# Reading an antibody interface with a cytochrome b5 domain protein

The target is a cytochrome b5 heme-binding domain-containing protein from a flowering plant. The site spans helices and loops that display aromatic, aliphatic and charged side chains.

Target sequence: MAAQGIADAVQAYTGLSPAAAFTVGEITLEQLRAYDGKDPAKSILIAIRGQVYDVSRGRLFYGPQGPYSLFAGRDASRALALMSFDLNDLTGDLEGLSPDELEVLQDWEEKFKERYPVVGHLPGENGTAGAQPDHEAEKA

Starting antibody Fv: VH: QVQLVQSGAEVKKPGASVKVSCKASGYNFRFYKMHWVRQAPGQGLEWMGYIATHDGVTKYNEKFKGKATMTSDTSASTAYMELSSLRSDDTAVYYCARSDRLIDLDLDYWGQGTTVTVSS VL: DIVMTQSPSTLSASVGDRVTITCKASQSIGDDLAWYQQKPGKAPKLLISDASKLQSGVPSRFSGSGSGTEFTLTISSLQPDDFATYFCQQYYSDQVTFGQGTKLEIK

Co-folded model of the target and the binder:
Amino acid sequence: MAAQGIADAVQAYTGLSPAAAFTVGEITLEQLRAYDGKDPAKSILIAIRGQVYDVSRGRLFYGPQGPYSLFAGRDASRALALMSFDLNDLTGDLEGLSPDELEVLQDWEEKFKERYPVVGHLPGENGTAGAQPDHEAEKA
Amino acid sequence: QVQLVQSGAEVKKPGASVKVSCKASGYNFRFYKMHWVRQAPGQGLEWMGYIATHDGVTKYNEKFKGKATMTSDTSASTAYMELSSLRSDDTAVYYCARSDRLIDLDLDYWGQGTTVTVSS
Amino acid sequence: DIVMTQSPSTLSASVGDRVTITCKASQSIGDDLAWYQQKPGKAPKLLISDASKLQSGVPSRFSGSGSGTEFTLTISSLQPDDFATYFCQQYYSDQVTFGQGTKLEIK
Repeated sequence: MAAQGIADAVQAYTGLSPAAAFTVGEITLEQLRAYDGKDPAKSILIAIRGQVYDVSRGRLFYGPQGPYSLFAGRDASRALALMSFDLNDLTGDLEGLSPDELEVLQDWEEKFKERYPVVGHLPGENGTAGAQPDHEAEKA
Repeated sequence: QVQLVQSGAEVKKPGASVKVSCKASGYNFRFYKMHWVRQAPGQGLEWMGYIATHDGVTKYNEKFKGKATMTSDTSASTAYMELSSLRSDDTAVYYCARSDRLIDLDLDYWGQGTTVTVSS
Repeated sequence: DIVMTQSPSTLSASVGDRVTITCKASQSIGDDLAWYQQKPGKAPKLLISDASKLQSGVPSRFSGSGSGTEFTLTISSLQPDDFATYFCQQYYSDQVTFGQGTKLEIK
């Protein structure tokens, strides 16, 4: 349909992206699952330590034919820390990880921020005491 | 600083093999793919393939399947490419270059190149 | 394979000139295109990724534009250090391909 030719032109122009800028705001893990790359009309999203990244430019890796498609639409925090492709590691639960594994996760977060826009966030840590991000070390 | 340091120049006879190394430093080796790119004298760049260094998964340019074998040693932060059954038209400079494992395939840092000369 | 075709193959120019090098892809590659500069005897150097994103440390006189099948590298005011061969590369496919190169020579 002619709309795809127009979409291509808009995407070219928005190499400047108006960032206009797709955002999802606060999104649950259940809602995140809809952004798993199977619908080519939707962005591909990955959650890492509560932040949601639009990895659509990485469709070669995270799209349905990509080697890392299992991360699409999921919280990849633990999997990135462990450098794991085990489905049981697709969770934000970081309990039991070593300092070295947490450093690996931080390195991946930095790489994702350099390449992919942050477009949303997961709900605060279920409102648990102290779960509200005290991000002084990270945000400062 | 990120550095990719390749092994030295090689002169080989037809039919021999050669193994070129690429030692990485200044970054976490497991986070990246290592690519190999050749450049024959006076010619352009030709992509040969990559290895994902954390799990050893390779992707080859179809032209070089059976000619090149890419491996890595994560504990030594070193990638290798072996060329078998060398012919004179394998004479080229061979570069290693990295890309992100999970991000993109643009090549942000390159080794200095290894000249392989195949002559009778 | 996605064929990348650069033009011109050789370009002669003077210091201060505005120079444009083009790269055409045999199919749409979105903006998954990089530009490299290579000087004789040296490894290529990444200048631009994603068609237009200038790499750190690359002078602002370099710029890239385009998407889909047609891309350009522009040097707004040519300097002596810019005489080199320039390559485009697509990474839309996991079968990476380069353009054949454009040699930029001093006139």

The structures and the shifts in binding described here all come from computation, not experiment. Antibody residues carry the prefix VH or VL and are numbered sequentially along each chain, while residues without a prefix belong to the target. Each mutant is made from the current lead, the best design so far, and compared with it.

## CDR-H1 and CDR-H3

Q: What does VH Y32E do in CDR-H1?

A: Predicted binding is weaker, so the starting design remains the lead. The tyrosine hydrogen-bonds to K111. Glutamate could in principle pair with that lysine, but the mutant cannot be placed reliably on the target, leaving its contacts unknown.

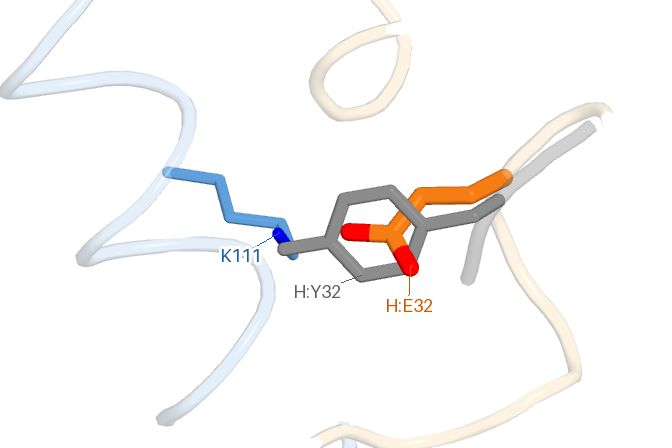
VH Y32E is overlaid on the earlier pose, with the old side chain gray, the new one orange and target K111 blue. Each close-up shows one of several predicted models, with close polar atoms joined by dashes; the discussion ignores those that don't recur across predictions.

Q: How does the neighbouring mutation VH K33R fare?

A: It is superior by the score and becomes the current lead. Lysine only grazes F61 and Y68, whereas the longer arginine hydrogen-bonds to Y68. That bond may contribute, though the contacts alone do not establish the cause.

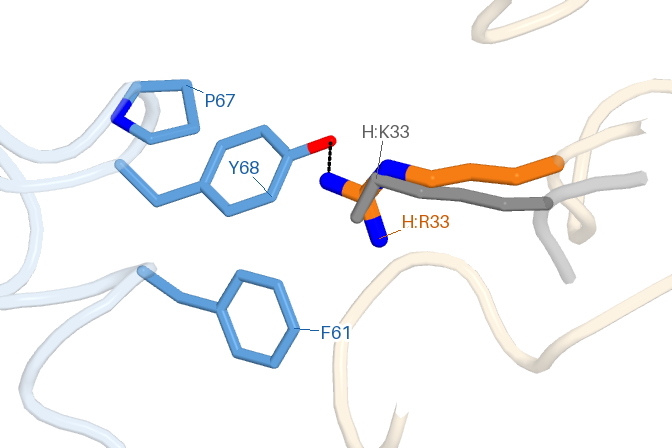
VH K33R is shown with target F61, P67 and Y68.

Q: What happens when VH F31V shrinks a CDR-H1 side chain?

A: Predicted binding is about the same, and phenylalanine stays. Its ring rests against M83, V104 and W108. Valine keeps M83 and W108, which suggests that reaching V104 is optional.

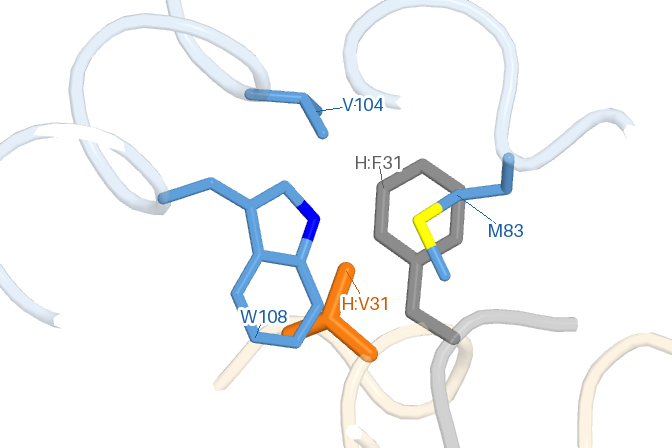
VH F31V is shown with target M83, V104 and W108.

Q: What follows from VH D104T in CDR-H3?

A: Predicted binding is stronger, and the mutation is carried forward. Threonine gives up the aspartate's salt bridge to R115 but still lies against that residue, and VH I103 gains a backbone hydrogen bond to it. With VL acids also near R115, this charge may have been redundant.

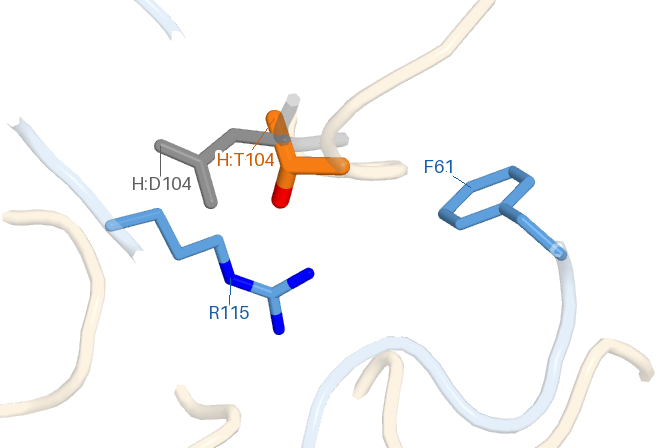
VH D104T is shown with target F61 and R115.

Q: How does the larger ring of VH F31W compare?

A: The score is essentially level, so the lead is unchanged. Tryptophan meets the same M83, V104 and W108. Elsewhere, VH R101 gains contact with Y68 and VL D32 forms a salt bridge to R59, without net benefit.

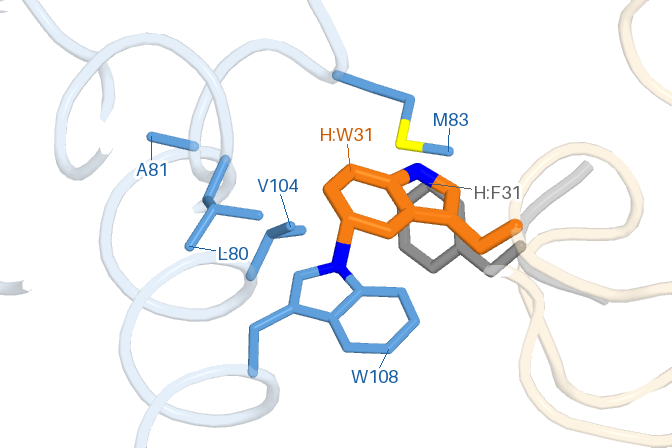
VH F31W is shown with target residues including M83, V104 and W108.

Q: What about a charge there, with VH F31R?

A: This mutant is inferior by the score and is dropped. Arginine keeps W108 and pairs with D107, but leaves M83 and V104 and sits near the positive K111. VH T104 gains a hydrogen bond to R115, while VH R101 loses F85 and VL D50 loses its R115 salt bridge. Charge repulsion and reduced hydrophobic contact plausibly outweigh the gains.

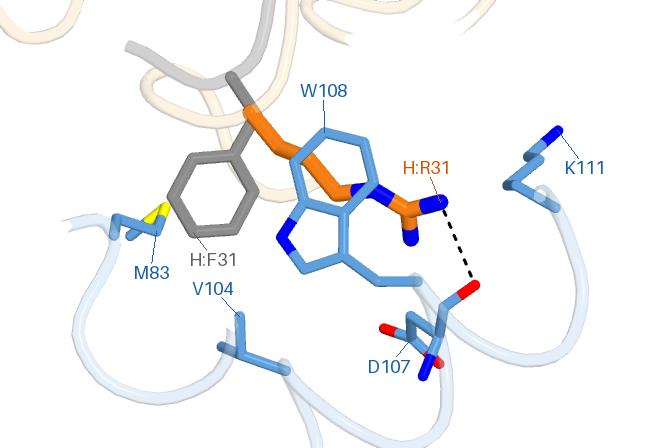
VH F31R is shown with target M83, V104, D107, W108 and K111.

Q: Where does VH R33I rank?

A: It roughly ties with the current lead, which keeps arginine. Isoleucine loses the F61 contact and Y68 hydrogen bond, merely brushing Y68. The pose shifts: VH N28 meets M83, and VH F31 trades V104 for F71 and a backbone hydrogen bond to Y68. VH Y32 loses its bond to K111, and VH D100 its packing there. These changes may offset one another, so arginine's hydrogen bond appears dispensable.

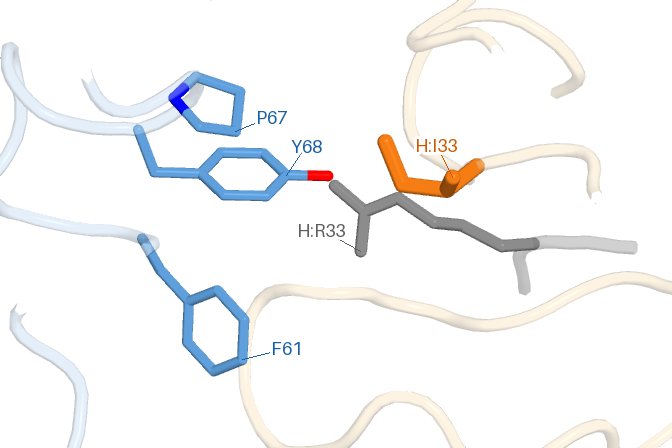
VH R33I is shown with target F61, P67 and Y68.

## CDR-L2 and CDR-H3

Q: What is the effect of VL D50Q in CDR-L2?

A: Predicted binding weakens, and aspartate is retained. The acid forms salt bridges to R57 and R115, whereas neutral glutamine only leans on R115. VH D100 also loses packing against W108 and K111, and VH I103 loses its backbone bond to R115. This basic patch seems to favor a negative partner.

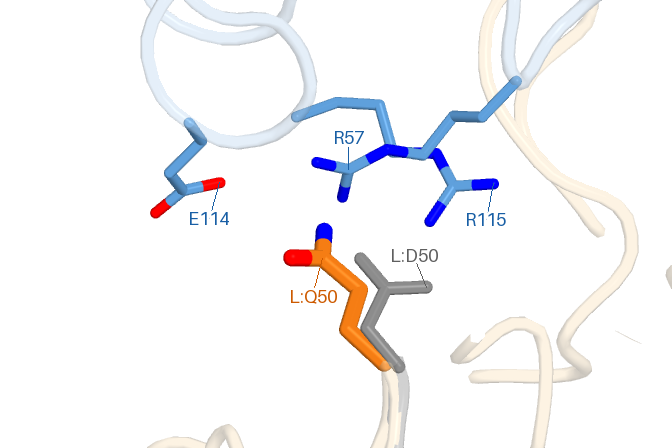
VL D50Q is shown with target R57, E114 and R115.

Q: How does the design respond to VH D100G in CDR-H3?

A: Predicted binding is far weaker, so the lead stands. Aspartate lies against W108 and K111 and forms a salt bridge to the lysine, while glycine makes no consistent contact. The pose moves, and although VH I103 gains Y62, the links from VH Y32 to K111, VH R101 to F85 and VH L102 to Y62 disappear. Both lost charge and added loop flexibility could be responsible.

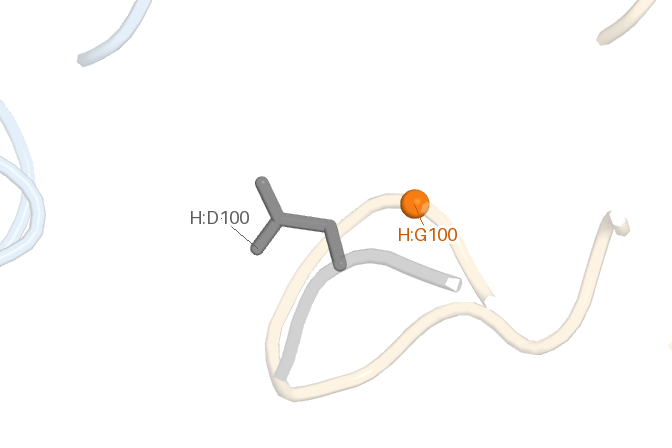
VH D100G is shown with the old binder overlaid on the new pose and no target residue near enough to draw.

Q: What does VH R101L do one position along?

A: It is far superior by the score and becomes the current lead. Arginine contacts M83 and F85, whereas leucine settles against Y68. VH H54 in CDR-H2 gains a hydrogen bond to Y68, and VH D100 loses contact with W108. A nonpolar side chain probably suits these hydrophobic surroundings, where a charge is costly to bury.

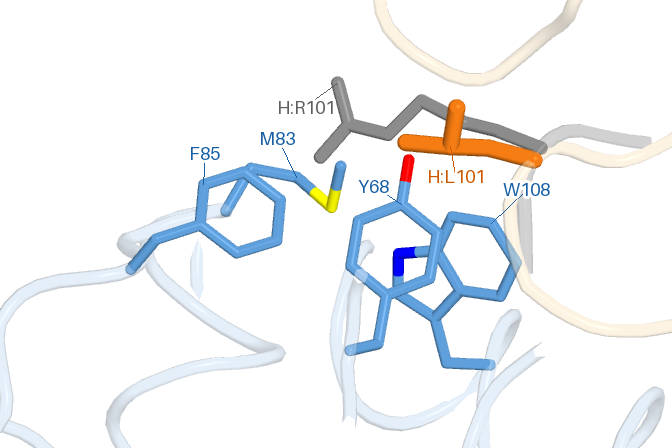
VH R101L is shown with target Y68, M83, F85 and W108.

Q: What comes of lengthening an acid with VL D50E?

A: Predicted binding hardly changes, and the mutation is not kept. Glutamate holds the R115 salt bridge but lets go of R57. The hydrogen bonds from VH H54 to Y68 and VH I103 to R115 also go. Set beside the glutamine result, this suggests that charge matters more than length.

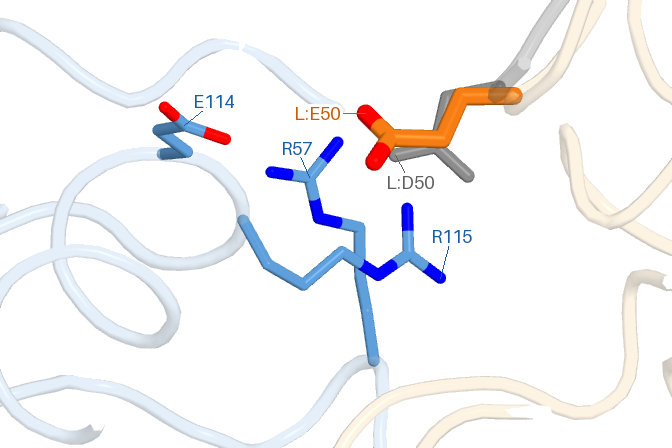
VL D50E is shown with target R57, E114 and R115.

## The CDR1 loops and the middle of CDR-H3

Q: How does VH R30K in CDR-H1 perform?

A: The two are comparable by the score, so arginine remains. It skims L82 and M83, and lysine skims only M83, so there is probably little interaction to lose.

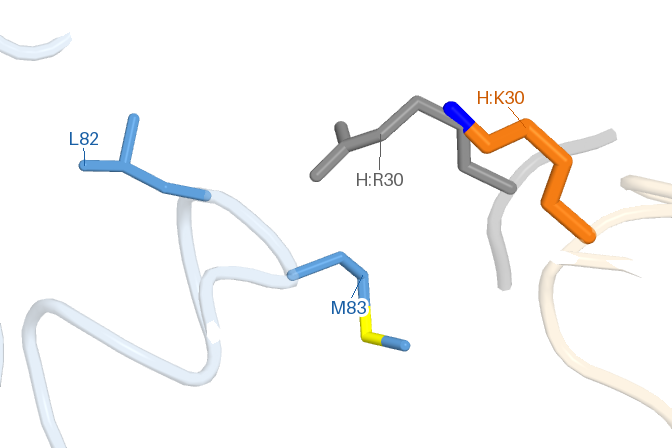
VH R30K is shown with target L82 and M83.

Q: And VL D32E in CDR-L1?

A: Predicted binding is similar, and the lead keeps aspartate. Either acid forms a salt bridge to R115. VH D100 regains contact with W108, to no clear advantage.

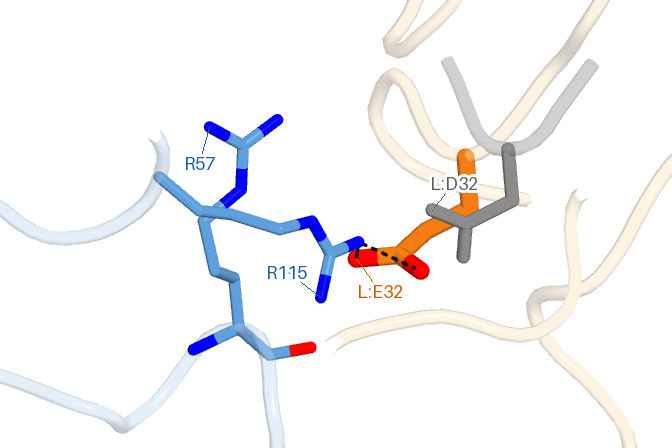
VL D32E is shown with target R57 and R115.

Q: What happens with VH L102T in CDR-H3?

A: The mutant is far inferior by the score and is set aside. Leucine nestles among Y68, F71 and W108, with a backbone hydrogen bond to Y62. Threonine keeps that bond and Y68, and adds packing and another hydrogen bond with Y62, but loses F71 and W108. Elsewhere, VH T104 gains a hydrogen bond to R115 and VL D31 loses its R57 salt bridge. The added polar bonds apparently cannot replace the hydrophobic fit.

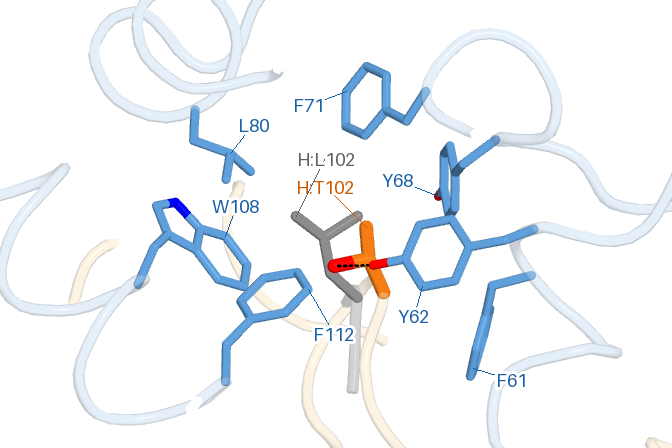
VH L102T is shown with target residues including Y62, Y68, F71 and W108.

Q: What results from removing a hydroxyl with VH Y32F?

A: Predicted binding holds about steady, and tyrosine stays. Phenylalanine cannot hydrogen-bond to K111 and scarcely reaches it. Since glutamate fares worse here, the ring may matter more than the bond.

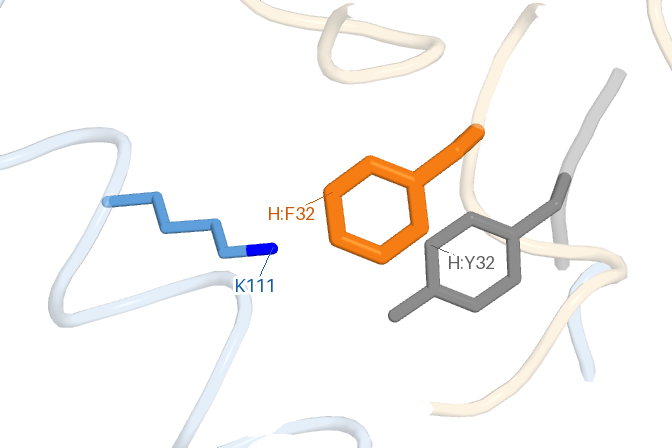
VH Y32F is shown with target K111.

Q: How does VH L102W compare with the current lead?

A: Its predicted binding is much weaker, so leucine is kept. Tryptophan preserves leucine's contacts and adds L80 and F85. VH R30 gains packing against M83, while VH H54 loses its bond to Y68. The contacts do not readily explain so large a drop, though crowding is possible.

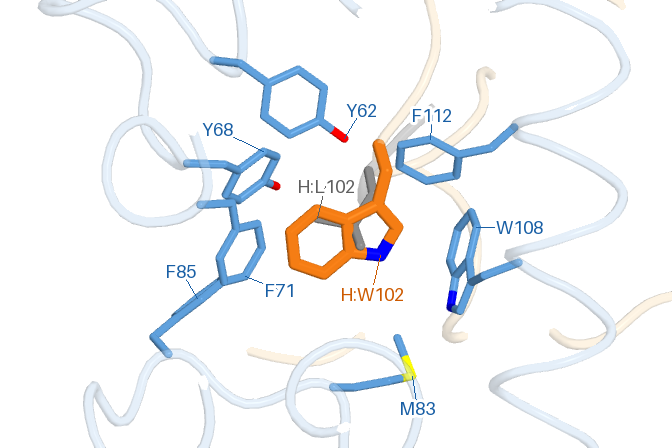
VH L102W is shown with target residues including Y68, F71, F85 and W108.

Q: What does the adjacent VH I103Y do?

A: By the score it is far inferior, and the lead is unchanged. Isoleucine fits against W108, K111, F112 and R115, with backbone hydrogen bonds to R115 and Y116. Tyrosine retains only packing against R115, and VH H54 loses its Y68 bond. The long ring probably cannot occupy the same recess.

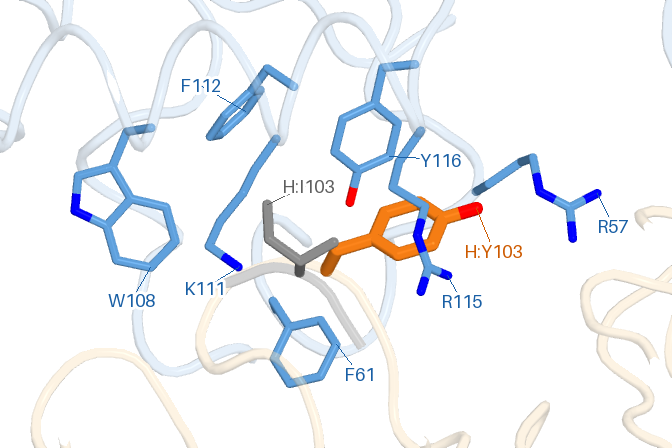
VH I103Y is shown with target residues including W108, K111, F112, R115 and Y116.

## The whole interface

The best design overall combines VH K33R, VH D104T and VH R101L. Its modelled interface is confident, and its predicted binding is far stronger than that of the starting design.

Final sequences: VH: QVQLVQSGAEVKKPGASVKVSCKASGYNFRFYRMHWVRQAPGQGLEWMGYIATHDGVTKYNEKFKGKATMTSDTSASTAYMELSSLRSDDTAVYYCARSDLLITLDLDYWGQGTTVTVSS VL: DIVMTQSPSTLSASVGDRVTITCKASQSIGDDLAWYQQKPGKAPKLLISDASKLQSGVPSRFSGSGSGTEFTLTISSLQPDDFATYFCQQYYSDQVTFGQGTKLEIK

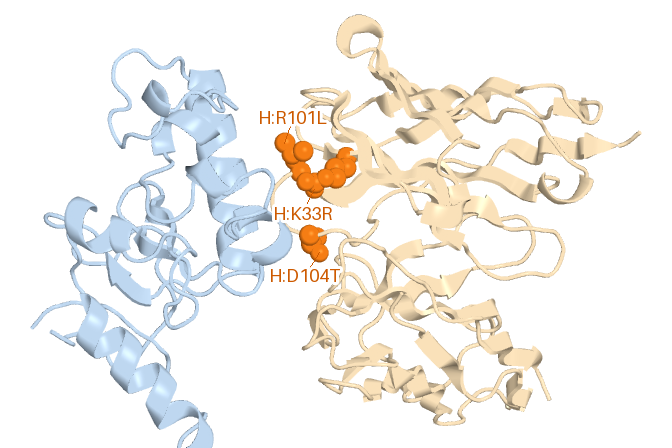
The final complex has the target in pale blue, the antibody in pale orange and the side chains that differ from the start as orange spheres.

The predictions favor a CDR-H3 that presents medium-sized aliphatic side chains to the target's aromatic surface: VH L101 against Y68, VH L102 among Y68, F71 and W108, and VH I103 against W108 and F112. Around this core they favor acids facing basic residues, especially VH D100 at K111 and either acid at VL position 50 beside R115. Not every salt bridge helps, since threonine outranks aspartate at VH position 104.

CDR-H1 is more tolerant. Hydrophobic residues of several sizes suit VH position 31, tyrosine or phenylalanine suits VH position 32, and at VH position 33 arginine outranks lysine and ties with isoleucine.

The changes to avoid, by these predictions, are arginine at VH position 31 or 101, glutamate at VH position 32, loss of the acid at VH position 100 or VL position 50, a small polar residue at VH position 102, and bulky aromatics at VH position 102 or 103.